Q: The target is an ABM domain-containing protein from Paucilactobacillus: MISIANQLNVTFGSKDLLTQYISNYPERSFKLLQSNNDPDDLQYQLIDVSNEPSIFKYGKSFSIIESSGSDELRGLFNFTFFKLNNDQIKSFVALTKLKIFDNSEKPFLRALLLKDNNNINEYILLTLWATNYDLDHWRDSTSYQAIFSSLVNPITPSYSNVYYPAT

The starting binder is a nanobody: EVQLVESGGGLVQPGGSLRLSCAASGFTSKRYFMAWFRQAPGKEREFVAESINEDNPGYGASVVGRFTMSRDDSKNTVYLQMNSLRAEDTAVYYCAAGGNTRYYRSRYYWGQGTLVTVSS

Co-folded model of the target and the binder:
Amino acid sequence: MISIANQLNVTFGSKDLLTQYISNYPERSFKLLQSNNDPDDLQYQLIDVSNEPSIFKYGKSFSIIESSGSDELRGLFNFTFFKLNNDQIKSFVALTKLKIFDNSEKPFLRALLLKDNNNINEYILLTLWATNYDLDHWRDSTSYQAIFSSLVNPITPSYSNVYYPAT
Amino acid sequence: EVQLVESGGGLVQPGGSLRLSCAASGFTSKRYFMAWFRQAPGKEREFVAESINEDNPGYGASVVGRFTMSRDDSKNTVYLQMNSLRAEDTAVYYCAAGGNTRYYRSRYYWGQGTLVTVSS
């Protein structure tokens, strides 16, 4: 079934550039994020949750294929990146849905499974947290660990970064 | 070498207030999630408060509304203001620092702890 896609658009850039997007497109629902990571690790990120086609000159667009928890965009934003082999995609999506989205326990504020619109092998698990402590505790859970134990020989090892709202 | 040194613990009556400090050295606290934990006798260590930066504190359910965490990154110091103290707040309080890493979970560095006793 082809449905109206729920879409999330992402770009990276300087704080000034990203703030300019916010000022120039006041009808859009943007969230400006920053990270404490190494300066070379894209310190600022702007996400667009308007469910509209991207207006970013350089960026990526994702389809939201699973969603759970609050509809608020707040807290710590943990982006876990996956680049999968073709034969891993179906099982990854199914297992992630089972262990996270269909799970009655929801330790996160919100969880989203994002599929890259232009790279069929690329996914982001976006989870929102009240504290970094809660996120770390969840990473040790059997539900979270089961997802990663199922990924034998991925194209690249998965990794994650934590962002938080910028002022 | 990373070091965290807590101070300000002591005996306080129920309903009273106490302010804890944690002095950090060997790193720049602004790049770390700074946190407070506590451990009462015979119980597991409990999360109390966390702050990514001076503007974004988060709290455990048992202390929200009563405790306020702050940090002064220019002095590499974090604080825990504890108000409306109760007997169940009696514990050793630990300062902790956790790094945000691209590849994996935060690693916590821990202080030695400071004892808070809430008793009439």

How does it sit on the target?

A: It has no reliably predicted pose. All structures and binding effects here are computed, not measured. Numbering runs sequentially along each chain, not by an antibody scheme.

Q: What does p.Tyr103Asn do in the binder's CDR3?

A: Tyr103 has no assignable contacts. Predicted affinity is about the same and the pose stays uncertain, so the starting design remains the current lead.

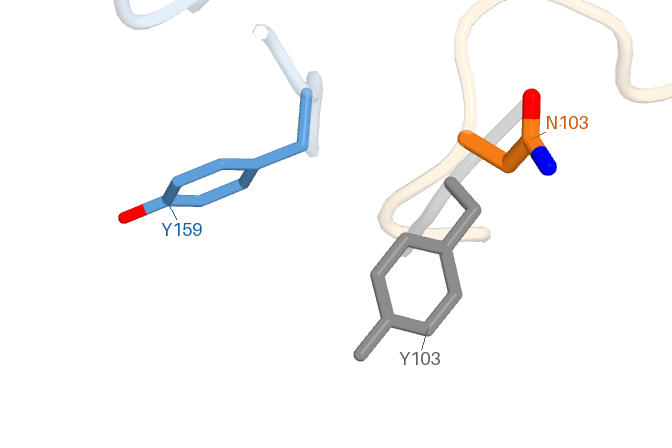
p.Tyr103Asn near target Tyr159, with the old side chain gray, the new one orange and target residues blue. These views use one predicted model apiece and draw its polar contacts as dashes; a bond that most other predictions lack is treated as absent in the text.

Q: And p.Arg31His + p.Glu50Thr, in CDR1 and CDR2?

A: Neither original residue can be placed against the target. Predicted affinity is lower, and with no dependable pose, the cause is unclear.

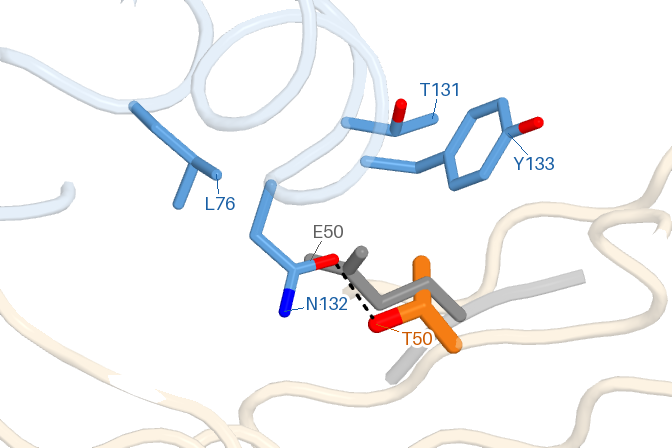
p.Glu50Thr with target Leu76, Thr131, Asn132 and Tyr133.

Q: What about p.Glu50Leu alone?

A: Glu50's partners are undefined at this stage. Leucine gives lower predicted affinity, still without a settled pose. The acidic group may supply something a hydrocarbon cannot.

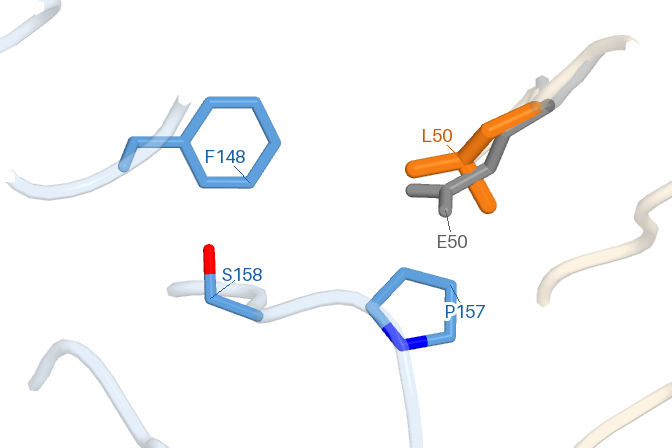
p.Glu50Leu with target Phe148, Pro157 and Ser158, the old binder overlaid on the new pose.

Q: How does p.Ile52Glu + p.Arg102Ser fare, in CDR2 and CDR3?

A: The original contacts are again unknown, and predicted affinity comes out lower. Both swaps make the binder more negative, but no trustworthy pose links that to the result.

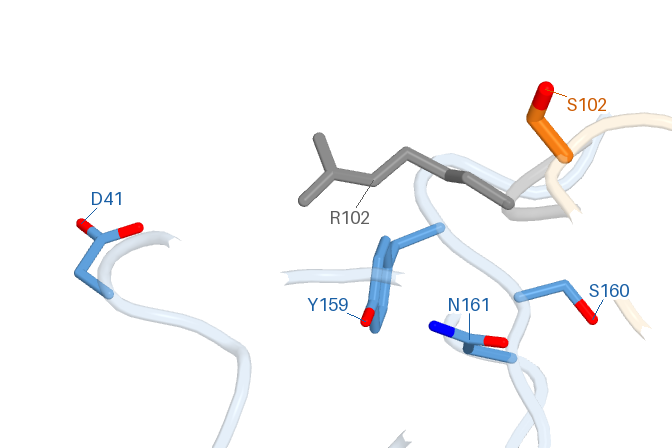
p.Arg102Ser with target Asp41, Tyr159, Ser160 and Asn161.

Q: And p.Thr101Pro + p.Ser106Lys, both in CDR3?

A: Neither position has established partners. Predicted affinity is essentially unchanged, and the placement stays unresolved.

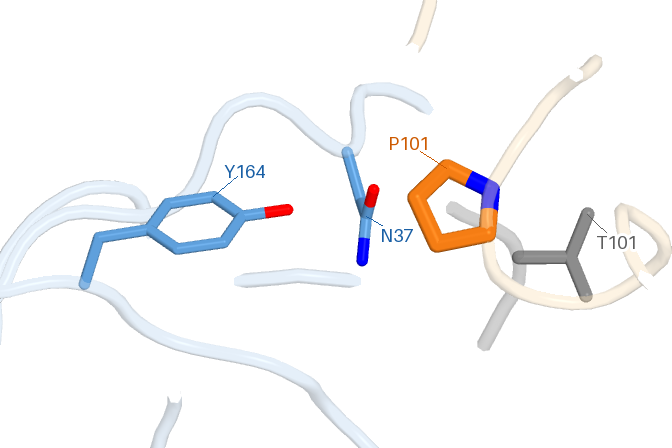
p.Thr101Pro with target Asn37 and Tyr164.

Q: What happens with p.Asn56Tyr in CDR2?

A: Asn56 has no reliable contacts. Predicted affinity is far higher, making this variant the current lead. A defined pose appears, with Tyr56 lying against target Tyr164 and Pro165 and hydrogen bonding to that proline's backbone. Its broad ring probably anchors the loop against those two rings in a way asparagine cannot.

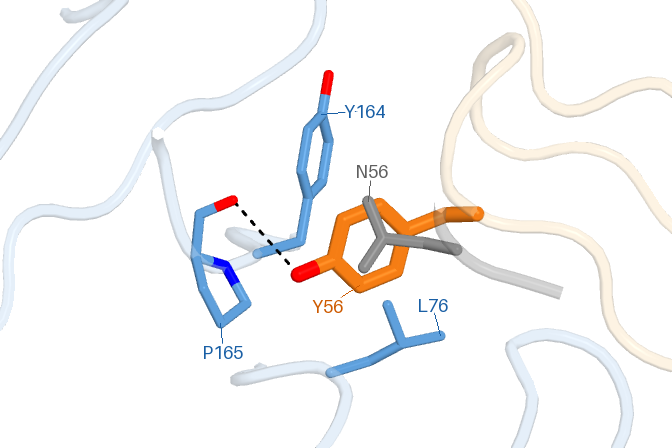
p.Asn56Tyr with target Leu76, Tyr164 and Pro165.

Q: What about p.Arg102His + p.Ser106Tyr in CDR3?

A: Arg102 rests on target Tyr159, while Ser106 touches and hydrogen bonds to target Asp136. Predicted affinity stays level, so neither swap is kept. His102 only grazes target Ser160, and Tyr106 meets Asp136 without the hydrogen bond, suggesting that bond is dispensable.

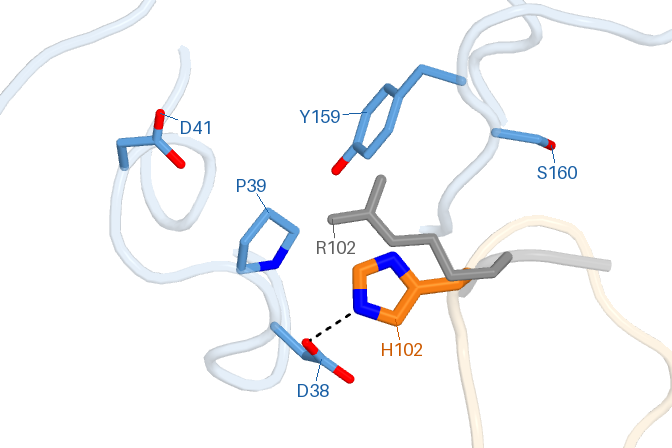
p.Arg102His with target Asp38, Pro39, Asp41, Tyr159 and Ser160.

Q: And p.Tyr104Gly + p.Arg105Lys in the same loop?

A: Tyr104 contacts target Pro157 and bonds to its backbone; Arg105 forms a salt bridge with target Asp140. Predicted affinity is similar, and the current lead stands. The pose shifts: Gly104's backbone bonds to target Arg139, and Lys105 brushes Arg139 and Asp140. Binder Arg31, Phe33 and Ile52 each lose an interaction, so the contacts do not readily explain the tie.

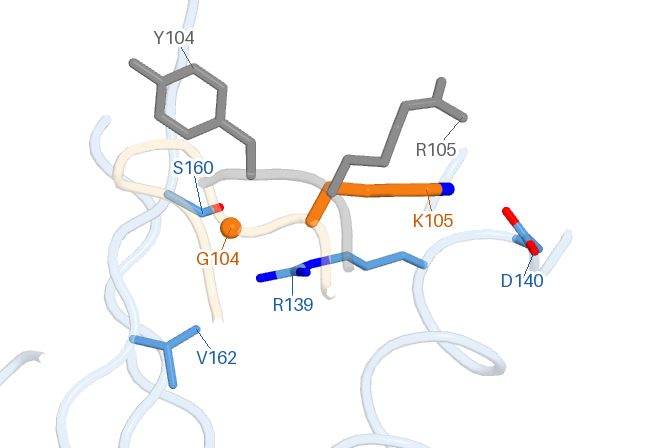
p.Tyr104Gly + p.Arg105Lys with target Arg139, Asp140, Ser160 and Val162, the old binder overlaid on the new pose.

Q: What does p.Arg105Lys do by itself?

A: It replaces the arginine paired with target Asp140, and predicted affinity hardly moves. Lys105, which is not kept, finds no lasting partner, so that salt bridge seems to add little.

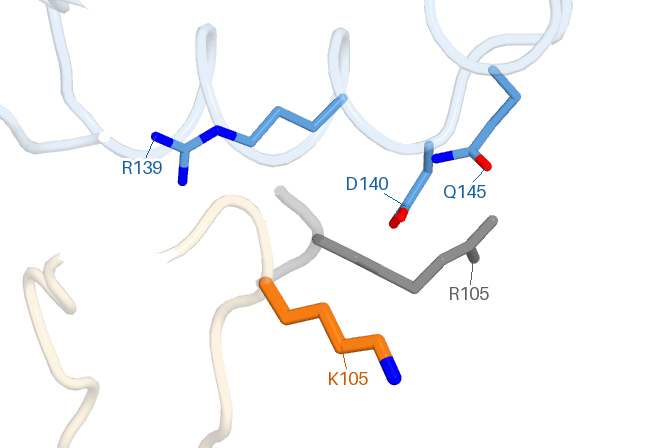
p.Arg105Lys with target Arg139, Asp140 and Gln145.

Q: How about p.Ile52Pro + p.Tyr56Gly in CDR2?

A: Ile52 nestles against target Leu76, Asn132 and Tyr164, its backbone bonding to target Asn36; Tyr56 covers target Tyr164 and Pro165. The pair has lower predicted affinity. Pro52 scarcely reaches Tyr164, Gly56 holds nothing, and CDR3 trades some contacts. Lost hydrophobic packing is a likely cause, though either swap could be responsible.

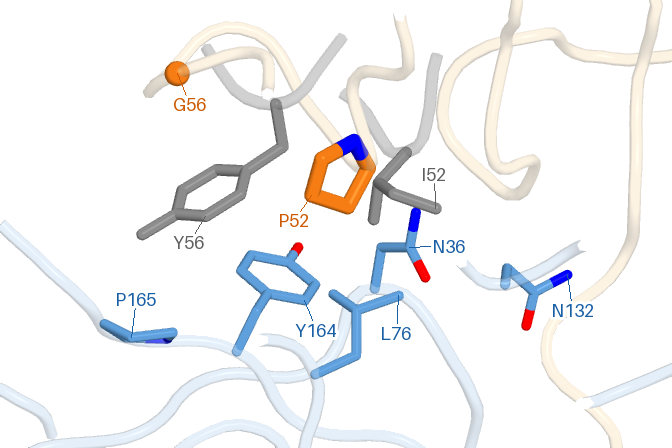
p.Ile52Pro + p.Tyr56Gly with target Asn36, Leu76, Asn132, Tyr164 and Pro165.

Q: And p.Thr101Ser in CDR3?

A: Thr101 leans on target Asn161. Predicted affinity is about equal, so threonine stays. Ser101 skims target Ser160 and Asn161, while binder Arg102 gains a backbone-to-backbone hydrogen bond with Ser160, perhaps offsetting the lost packing.

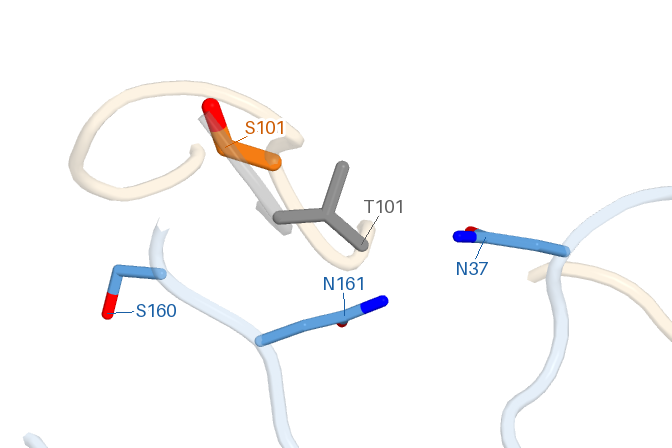
p.Thr101Ser with target Asn37, Ser160 and Asn161.

Q: What comes of p.Gly58Leu in CDR2?

A: Gly58 lightly touches target Thr131. Predicted affinity is far lower, and the binder can no longer be placed reliably. There may be no room for leucine, or the loop may need a backbone shape that favors glycine.

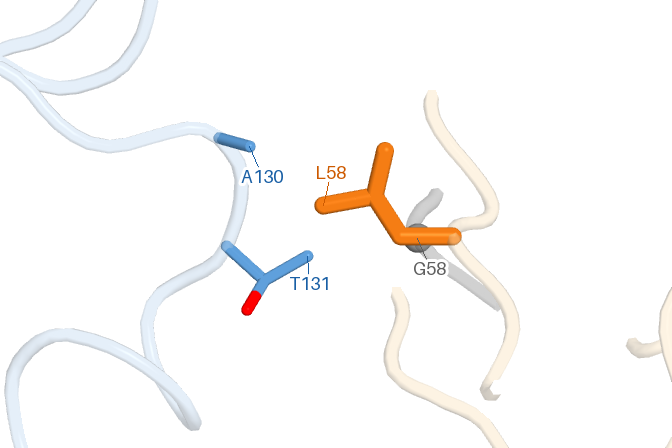
p.Gly58Leu with target Ala130 and Thr131.

Q: And p.Arg107Pro in CDR3?

A: Arg107 has no persistent target contact. Even so, predicted affinity is lower and the pose becomes uncertain. Proline restricts the backbone and removes its hydrogen bond donor, which could distort the loop.

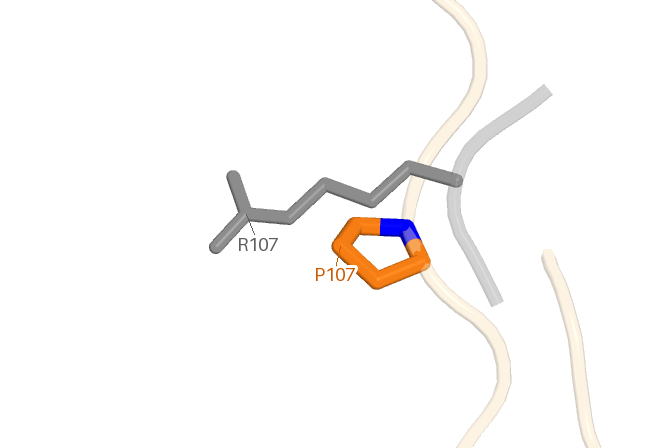
p.Arg107Pro, with no target residue near enough to draw.

Q: What about p.Tyr56Met?

A: Tyr56 sits against target Tyr164 and Pro165, bonding to the latter's backbone. With methionine, predicted affinity is lower. Met56 contacts target Gly75 instead, binder Ile52 loses its bond to target Asn36, and binder Asn53 lets go of Tyr164. A flexible hydrophobic chain apparently cannot position CDR2 as tyrosine does.

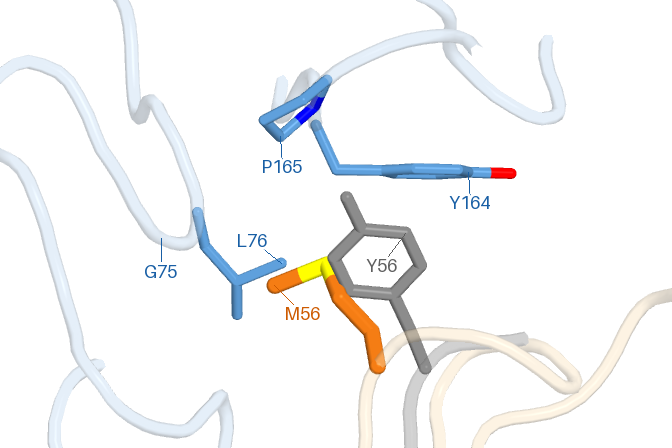
p.Tyr56Met with target Gly75, Leu76, Tyr164 and Pro165.

Q: How does p.Glu50Thr + p.Arg105Tyr fare?

A: Glu50 lies against target Thr131 and Asn132 and hydrogen bonds to the backbone of target Asn132 and Tyr133; Arg105 pairs with target Asp140. Predicted affinity is far lower, with no dependable pose. Losing the carboxylate's bonds would fit all three variants that replace Glu50, although Tyr105 may contribute.

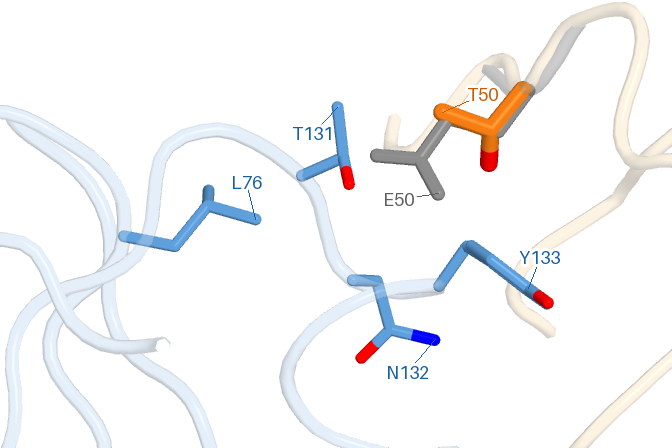
p.Glu50Thr with target Leu76, Thr131, Asn132 and Tyr133, the variant overlaid on the earlier pose.

Q: And p.Asn53Ser + p.Gly98Lys, in CDR2 and CDR3?

A: Asn53 touches and hydrogen bonds to target Tyr164; Gly98 has no regular partner. Predicted affinity is higher, and both swaps enter the current lead. Ser53 stays against Tyr164, while Lys98 forms a salt bridge with target Asp136, which loses contacts with binder Ser106 and Tyr108. Binder Tyr56, Arg102 and Arg105 gain contacts with target Leu76, Ser160 and Arg139, respectively. A positive charge plausibly suits the acidic helix carrying Asp136, but neither swap is tested alone.

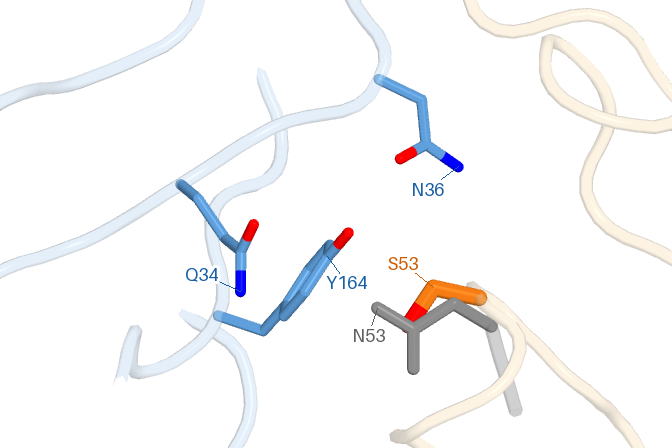
p.Asn53Ser with target Gln34, Asn36 and Tyr164.

Q: What does p.Thr101Ser do in this background?

A: Here Thr101 only grazes target Ser160. This time predicted affinity is higher, and the swap is kept. Ser101 brushes target Asn37, Asp38 and Ser160. Binder Arg31 and Asn100 gain hydrogen bonds to target Asn36, and Arg31 also meets target Asp40. Dropping a methyl group may let the loops settle, perhaps paying off now because threonine no longer has packing to lose.

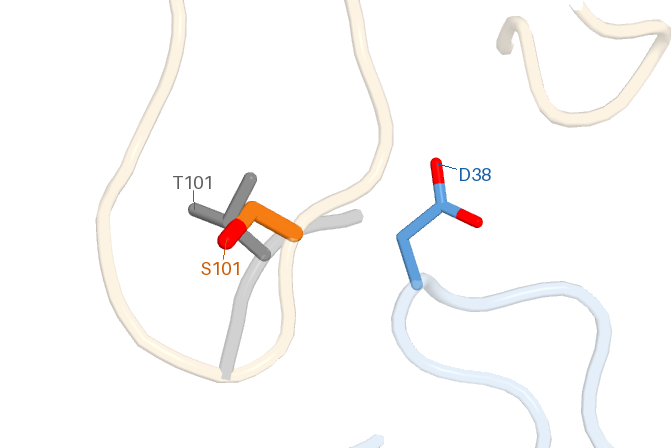
p.Thr101Ser with target Asp38.

Q: Which design comes out best overall?

A: The one carrying p.Asn53Ser + p.Asn56Tyr + p.Gly98Lys + p.Thr101Ser, with a confidently modelled interface and far higher predicted affinity than the start: EVQLVESGGGLVQPGGSLRLSCAASGFTSKRYFMAWFRQAPGKEREFVAESISEDYPGYGASVVGRFTMSRDDSKNTVYLQMNSLRAEDTAVYYCAAKGNSRYYRSRYYWGQGTLVTVSS

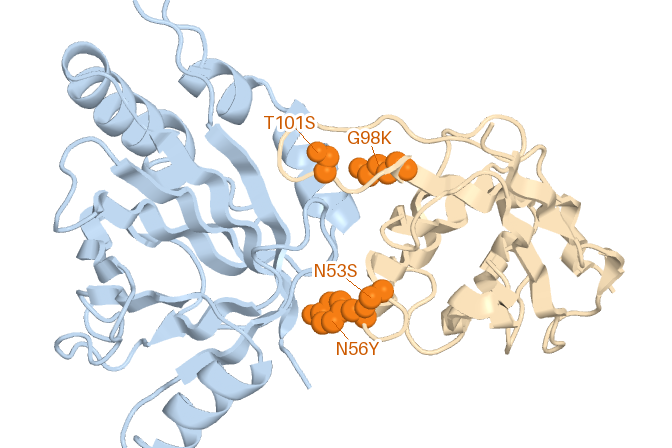
The final complex, target pale blue and binder pale orange, with side chains that differ from the start as orange spheres.

Q: What does this target want from a binder?

A: The predictions favor a CDR2 anchor: tyrosine at 56 against target Leu76, Tyr164 and Pro165, hydrophobic Ile52 alongside it, small polar Ser53 bonding to Tyr164, and Glu50 bonding to the target backbone at Asn132 and Tyr133. Binder Phe33, Phe37 and Phe47 add aromatic packing on those last two residues.

Around that anchor, they favor positive side chains facing acidic patches: binder Lys98 with target Asp136, Arg31 with target Asp38 and Asp40, and Arg102 with target Asp41. Binder Arg105 pairs with target Asp136 and Asp140, though both 102 and 105 tolerate swaps in an earlier lead. Serine is preferred at binder 101 once Ser53 and Lys98 are present.

In the binder, the predictions argue against replacing Glu50 or Tyr56, adding bulk at 58, or putting proline at 107.